An isoleucine in a loop of the target, close to two phenylalanines, a glycine and a proline, gives this binding site a nonpolar centre, with charged residues around it. The target is a putative tRNA (cytidine(34)-2'-O)-methyltransferase from Entomoplasmatales, or possibly one domain of it, and the binder is a three-helix miniprotein of 70 residues.

Target sequence: MRKVNIVLFEPEIAANVGAIMRTCALIDAKLHLIEPFGFIFDKRNFARTSANNFEACEYERYDDLNDFFDKVKPNKSFFLTRYGKKPLSSFNFNEINEEVYLFFGKESTGLPLNLLKNNINHCFRFPMVDNGRSLNISNCVGIASYEVLRQWDYLNLSKVEVEKGSDYIEKIDSN

Starting binder sequence: GMSKEEEELIEKANEMLRYLFYQAEELAKTDPELAKETRRELFAIATADGKTGAEYIALFEAVRKKYFEQ

Folding the sequences together gives this model.
């Protein structure tokens, strides 16, 4: 079954994880969190700050990369890195009829270099201006997941307004 | 929601935690077993339930003194 999986390696910023959880809930993606985190992850404090919206996010925590690989055994994996030589759109996700795993590293230092070296043909980057700055990880997750979804014709996600109807704007009285 | 003052203390504790993990990464270059012990202690504190921002700050300061004050 086609599904997007987001893998965060040792995330450092709670607000980024919160934003990513919201994205995952809305696109029906599973979130994989690889410990340790650079922020306090107390169930009571996190529940209070993440609001009920984040309860819809399917997520799982793993002790480290080895624990993740042993439990999940991901097959179709792609890795965001500044060292990538091609955009994510250069991969043909239409030929993939199974789960896809998108890996994102620590905000400060990215993904482990040995992981990237062992998976060099599945590394990607976002083309951007060359000024030394990097894109926020939560934006990266949104952009990367929507490229996979675009190629999959957005799966079962609604492409039109359902609650008010697809022609709501056309029916508004202009006065 | 928590109070604005408590949110600020939690954010300060998060900044301390990130810096201590950075220091543990540097320590790992020369003493990997001590760095592993340090990271394990930091993670146990960070995942403990029922603590205030001030309690987290005090616990992280104790780890800083235990492993990095020399």

All structures and outcomes described here are computed predictions, and none comes from an assay. At the outset, the binder's first helix lies along target Pro36, Gly38 and Phe39, its second makes a backbone hydrogen bond to target Phe41, and its third sets Tyr56 and Phe60 against target Ile40. Each step makes one or two replacements in the parent sequence, meaning the best binder so far, and is judged against it.

The first step combines Phe21 to Met with Glu25 to Asp, and predicted affinity rises. Both lie in the binder's first helix. Methionine takes over the ring's contact with target Pro36, while aspartate keeps the salt bridge to target Lys106 and remains near the like-charged target Glu10. Elsewhere, binder Arg39 gains a salt bridge to that glutamate and touches Pro36, binder Ile10 meets target Asn45, and binder Arg18 loses its backbone hydrogen bonds to the target. Neither replacement can be credited alone, and both enter the parent sequence.

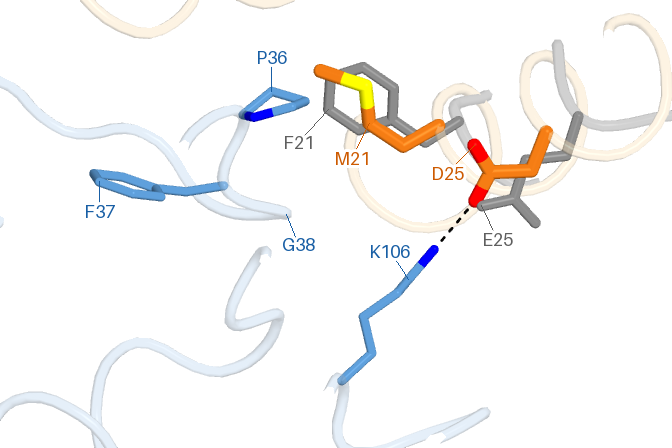
Phe21 to Met and Glu25 to Asp near target Pro36 and Lys106, with old side chains in gray, new ones in orange and target residues in blue. These views use one predicted model apiece and draw its polar contacts as dashes; the text counts only contacts that most of the models share.

The binder carrying Phe43 to Arg, in the second helix, roughly matches the parent sequence in predicted binding. Phenylalanine rests on target Glu35, Pro36 and Phe37, whereas arginine leaves the latter two and forms salt bridges with target Glu35 and Asp63. The charge pairs may only compensate for the lost nonpolar contact, and Phe43 stays.

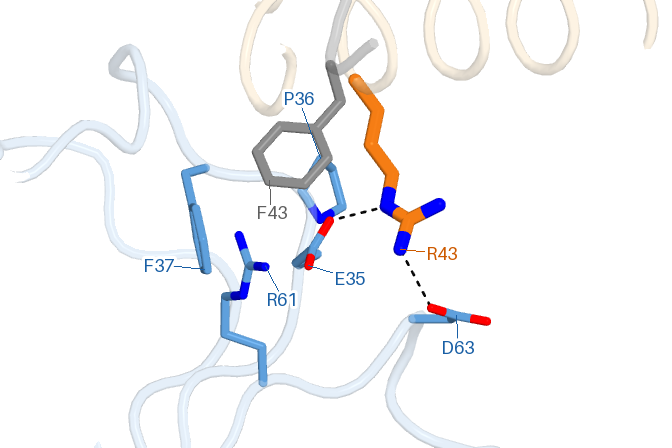
Phe43 to Arg beside target Glu35, Pro36, Phe37 and Asp63.

Incorporating Tyr56 to Arg is expected to reduce affinity sharply. In the parent sequence, this third-helix tyrosine covers target Ile40 and hydrogen bonds to target Asp42. Arginine could in principle pair with the aspartate, yet the variant cannot be placed reliably on the target. A flexible, charged chain is probably a poor substitute for a ring against isoleucine, and the tyrosine is retained.

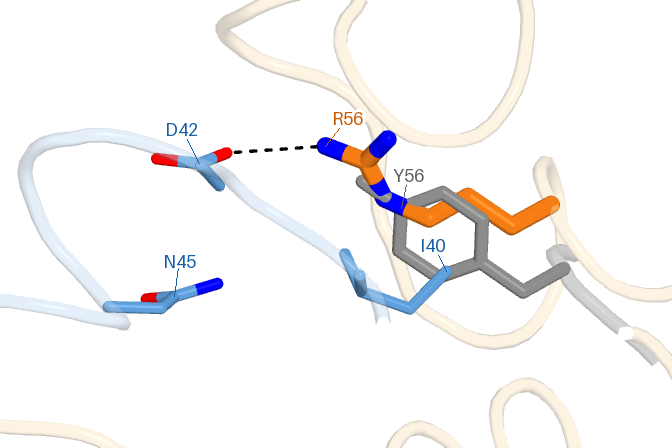
Tyr56 to Arg with target Ile40, Asp42 and Asn45.

Taken together, Glu7 to Tyr and Arg18 to Lys amount to a large loss for predicted binding. In the first helix, Glu7 forms a salt bridge with target Arg48, and Arg18 lies against target Glu12. Tyrosine removes the negative charge, while lysine keeps the positive one with less reach and fewer hydrogen-bond donors. The variant's position is uncertain, this step cannot separate the two effects, and both replacements are dropped.

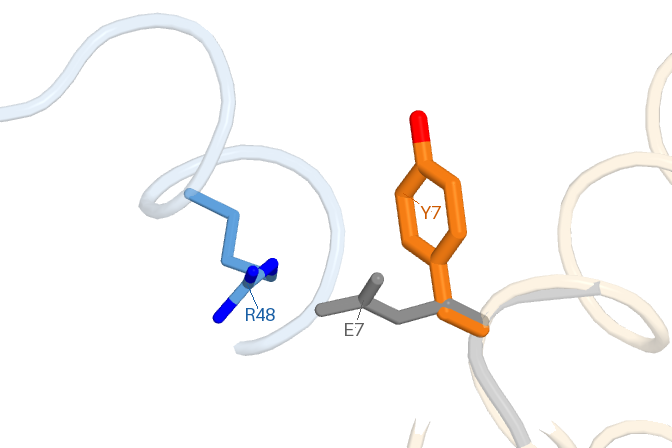
Glu7 to Tyr near target Arg48, with the variant laid onto the earlier design's pose.

With Lys51 to Tyr and Tyr56 to Trp, modelled binding is probably far looser than in the parent sequence. Binder Lys51 sits in a loop and has no steady target contact at this stage. Tryptophan keeps position 56 aromatic, but it is larger and lacks the hydroxyl suited to target Asp42. Either change could explain why no dependable complex emerges, and neither is kept.

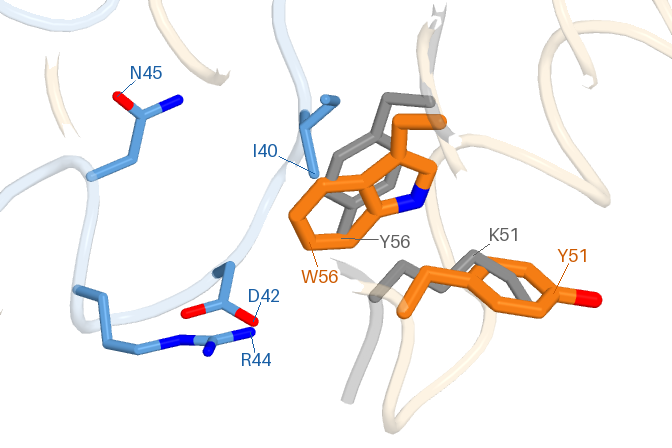
Lys51 to Tyr and Tyr56 to Trp with target Ile40, Asp42, Arg44 and Asn45.

Asp49 to Tyr gives a steep fall in predicted affinity. This binder loop residue lies near target Asp42, so removing its charge might seem helpful. The variant has no convincing bound arrangement, however, which suggests that a bulky ring does not fit here or disturbs the loop. The parent sequence keeps its aspartate.

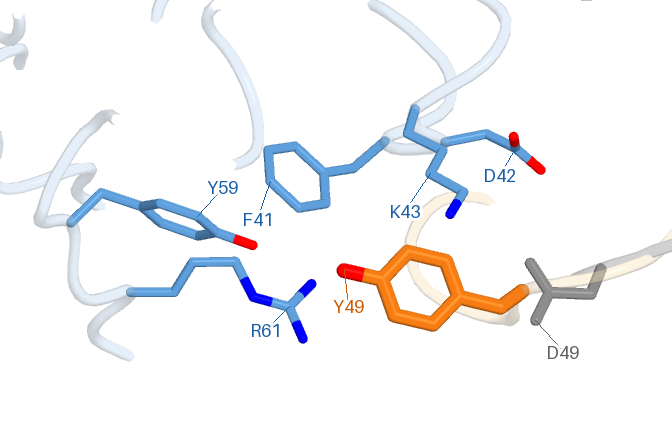
Asp49 to Tyr beside target Phe41, Asp42 and Lys43.

A binder bearing Ile10 to Val and Arg39 to Glu falls far short of the parent sequence in computed binding. Valine shortens a first-helix side chain that touches target Asn45. Glutamate reverses the charge of a second-helix residue that pairs with target Glu10 and touches Pro36, although it also removes a like charge near target Lys106. Repulsion from Glu10 is a plausible reason for the uncertain placement, but the valine may contribute, and the pair is discarded.

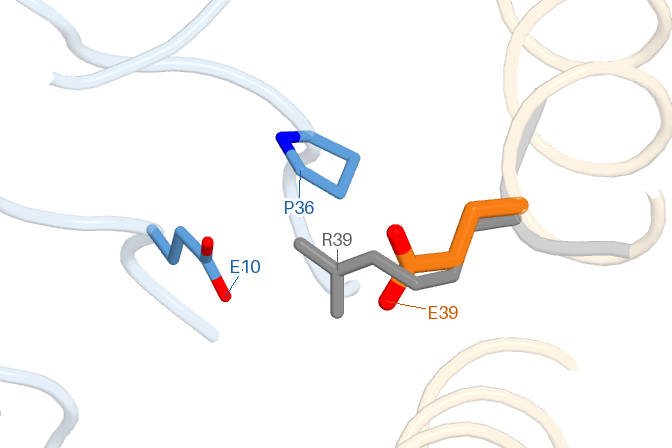
Arg39 to Glu near target Glu10 and Pro36, with the variant laid onto the earlier design's pose.

Introducing Leu17 to Gln is predicted to weaken binding greatly. Leucine projects from the first helix onto target Gly38 and Phe39, and with glutamine the complex is no longer well defined. The likely cost is that of burying a polar amide against a largely nonpolar surface. The replacement is not carried forward.

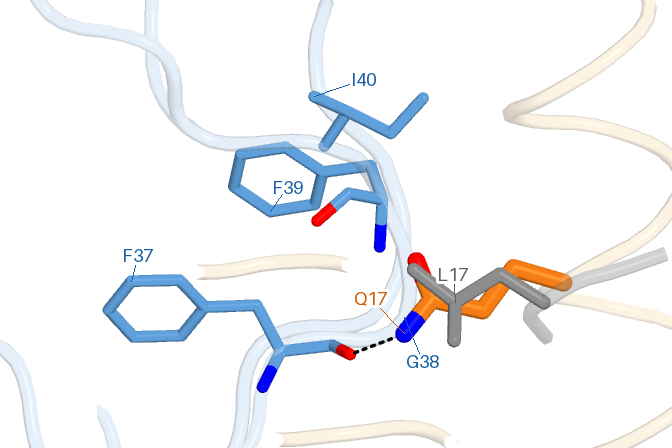
Leu17 to Gln facing the target loop from Phe37 to Ile40.

Ala48 to Gly appears to be of no consequence for predicted binding. Either residue in this binder loop only grazes target Asp42, so the methyl group seems to contribute little. Binder Leu17 gains contact with target Ile40 and binder Asp49 is no longer close to Asp42, without net benefit. The parent sequence is unchanged.

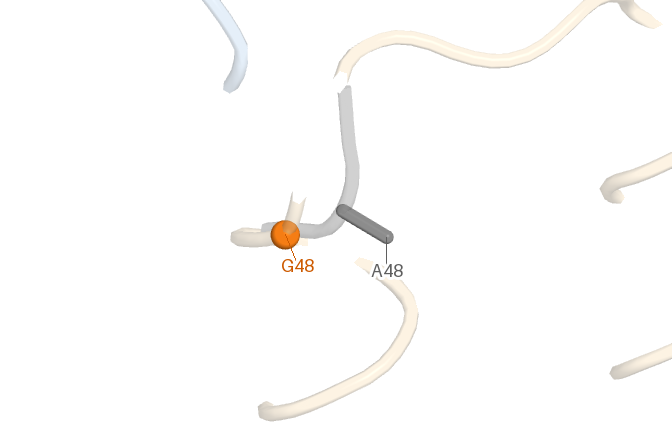
Ala48 to Gly, with no target residue close enough to be drawn.

Asp25 to Trp stands out as probably much looser than the parent sequence in the prediction. Tryptophan removes a like charge near target Glu10, but it also forfeits the salt bridge to target Lys106, which both glutamate and aspartate make. Lost pairing, added bulk or both may explain why the binder finds no reliable position. Asp25 is retained.

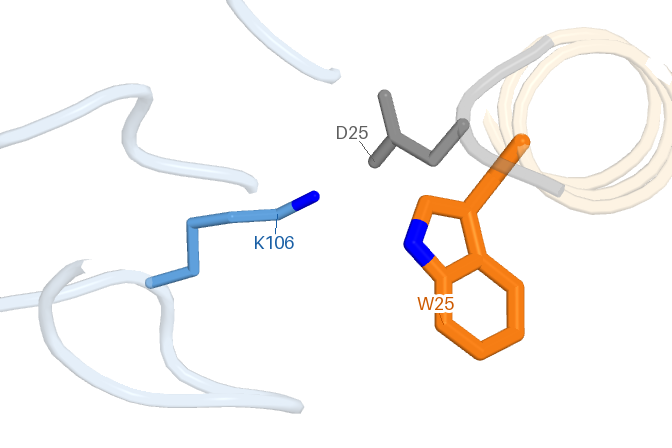
Asp25 to Trp beside target Lys106.

Phe43 to Ser yields a gain in predicted affinity. Serine gives up the contact with target Phe37, keeps that with Pro36 and hydrogen bonds to Glu35. Binder Arg18 regains its backbone hydrogen bond to target Gly38, and binder Glu6 pairs with target Arg44, although the Tyr56 hydrogen bond and the Ile10 contact lapse. Since arginine also engages Glu35 without benefit, the advantage may lie in being small as well as polar. Ser43 joins the parent sequence.

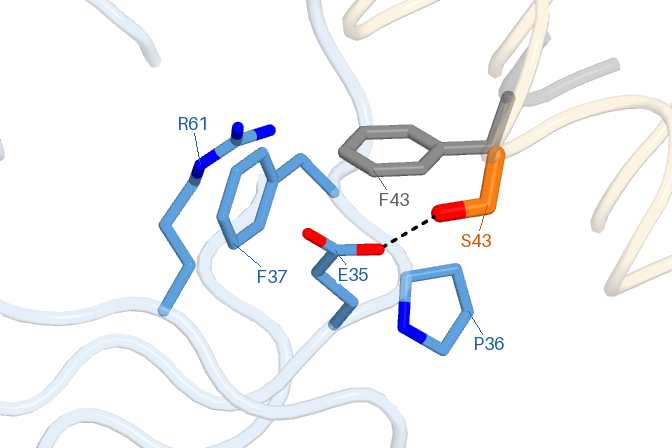
Phe43 to Ser with target Glu35, Pro36, Phe37 and Arg61.

The variant with Asn14 to His substantially underperforms the parent sequence in modelled binding. Like asparagine, histidine at this first-helix position touches target Phe39 and hydrogen bonds to the backbone of Ile40, and it adds packing against Ile40. Binder Arg18, however, loses its hold on target Gly38. The larger ring may shift the helix, but the contacts do not fully explain so large a loss. Asn14 stays.

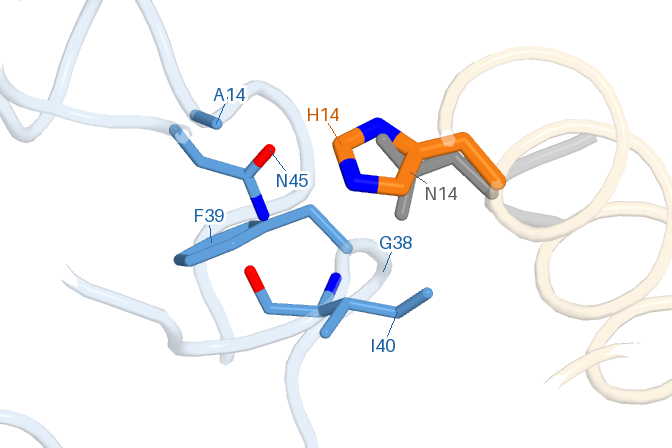
Asn14 to His among target Gly38, Phe39, Ile40 and Asn45.

Incorporating Phe60 to Gln is expected to leave affinity about where it is. The third-helix ring touches target Ile40, whereas glutamine makes no lasting contact. Binder Ala13 and Ala46 now meet that isoleucine and perhaps make up the difference. With no gain, the parent sequence keeps Phe60.

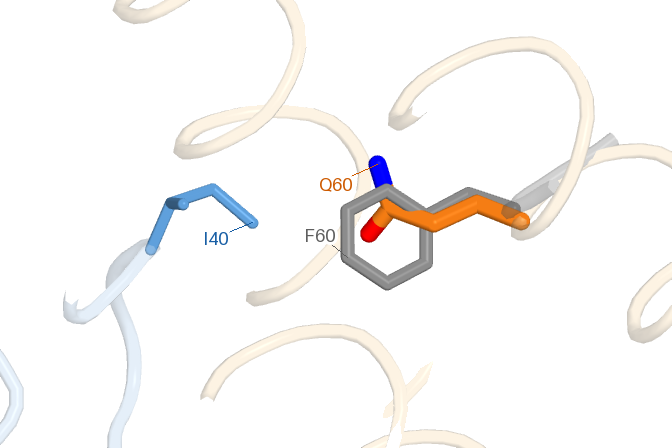
Phe60 to Gln near target Ile40.

Leu17 to Val counts as a gain for predicted binding. Valine preserves the contacts with target Gly38 and Phe39, while binder Arg18 gains contact with target Ile13 and loses its hydrogen bond to Gly38. Together with the glutamine result, this suggests that position 17 needs a nonpolar side chain and that a compact one fits better. Val17 is carried forward.

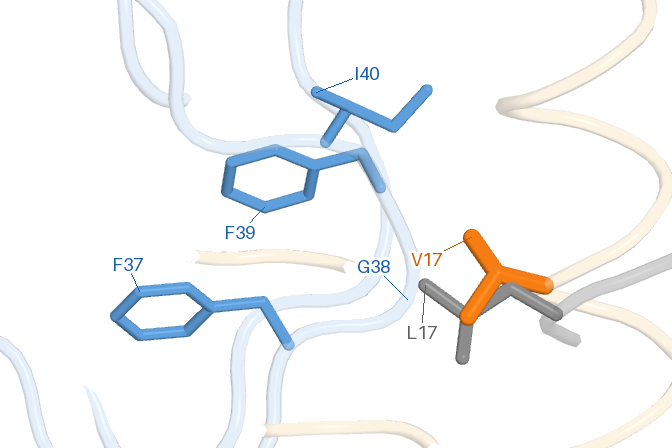
Leu17 to Val against target Phe37, Gly38, Phe39 and Ile40.

Asp49 to Gln is probably indistinguishable from the parent sequence in computed affinity. Glutamine removes the like charge near target Asp42, rests against that residue and hydrogen bonds to the backbone of target Phe41 and Lys43. These favorable-looking contacts bring no advantage, possibly because water satisfies such groups equally well. The loop seems to accept a flexible polar chain where it rejects tyrosine, and Asp49 remains.

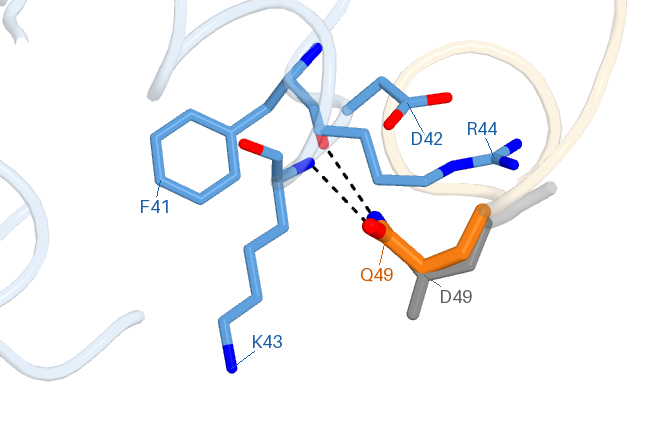
Asp49 to Gln with target Phe41, Asp42, Lys43 and Arg44.

Met21 to Leu raises predicted affinity. Both side chains lie against target Pro36, but with leucine, binder Arg18 recovers its hydrogen bonds to the backbone of target Glu12 and Gly38. The branched, less flexible side chain may seat the first helix more favorably. Leu21 enters the parent sequence.

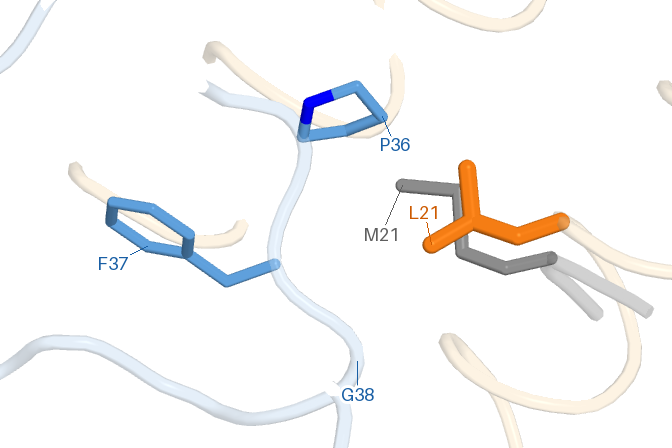
Met21 to Leu beside target Pro36, Phe37 and Gly38.

The binder carrying Glu7 to Ala performs about as well as the parent sequence in predicted binding. Alanine loses the salt bridge to target Arg48 and makes no steady contact in its place, so that pairing appears dispensable. The earlier loss with Glu7 to Tyr and Arg18 to Lys therefore more likely reflects the tyrosine's bulk or the lysine, though in a different background. Glu7 is kept.

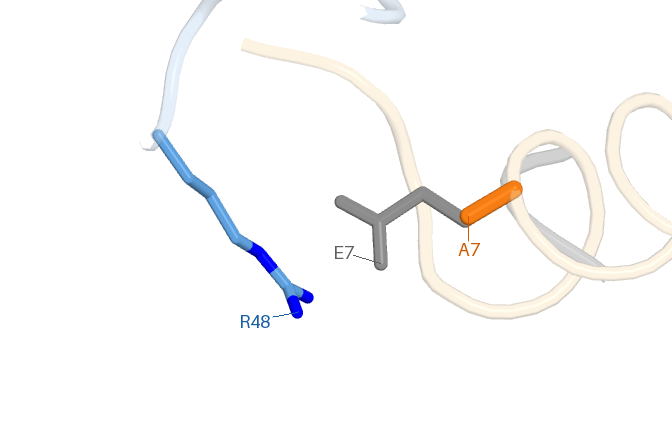
Glu7 to Ala near target Arg48.

The best design overall carries Leu17 to Val, Phe21 to Leu, Glu25 to Asp and Phe43 to Ser. It is predicted to bind far better than the starting binder, with a confidently modelled interface.

Final binder sequence: GMSKEEEELIEKANEMVRYLLYQADELAKTDPELAKETRRELSAIATADGKTGAEYIALFEAVRKKYFEQ

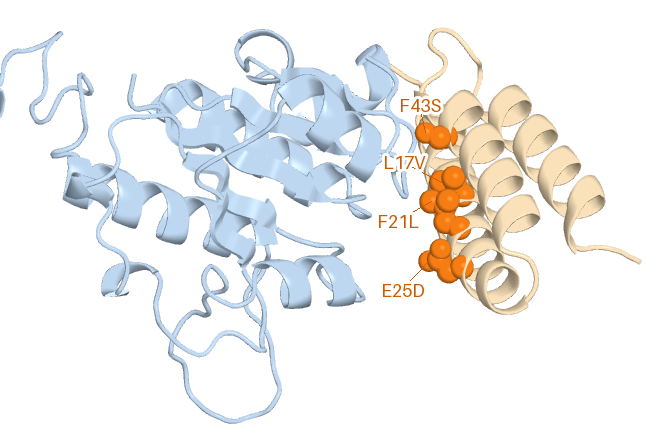
The whole final complex, with the target in pale blue, the binder in pale orange and side chains that differ from the start as orange spheres.

The predictions favor a binder that follows the target loop from Glu35 to Asp42 with modestly sized side chains. At binder positions 17 and 21, valine and leucine suit target Gly38, Phe39 and Pro36, and at position 43 a small polar serine suits Glu35. The target's backbone offers hydrogen bonds, taken up by binder Asn14 at Ile40, Ala46 at Phe41, and Arg18 at Glu12 and Gly38. Tyrosine is favored at position 56, where it covers target Ile40 and can reach Asp42. The best design also sets an acid at position 25 against target Lys106 and an arginine at position 39 against target Glu10, although the arginine is never varied alone.

The predictions argue against glutamine at position 17, arginine at 56, histidine at 14, and large aromatic rings at 25 or 49. Binder Glu7, Ala48 and Phe60 each tolerate the single replacement tried there. Extra salt bridges or hydrogen bonds do not by themselves raise predicted affinity, and this target appears to respond more to a close fit along its central loop.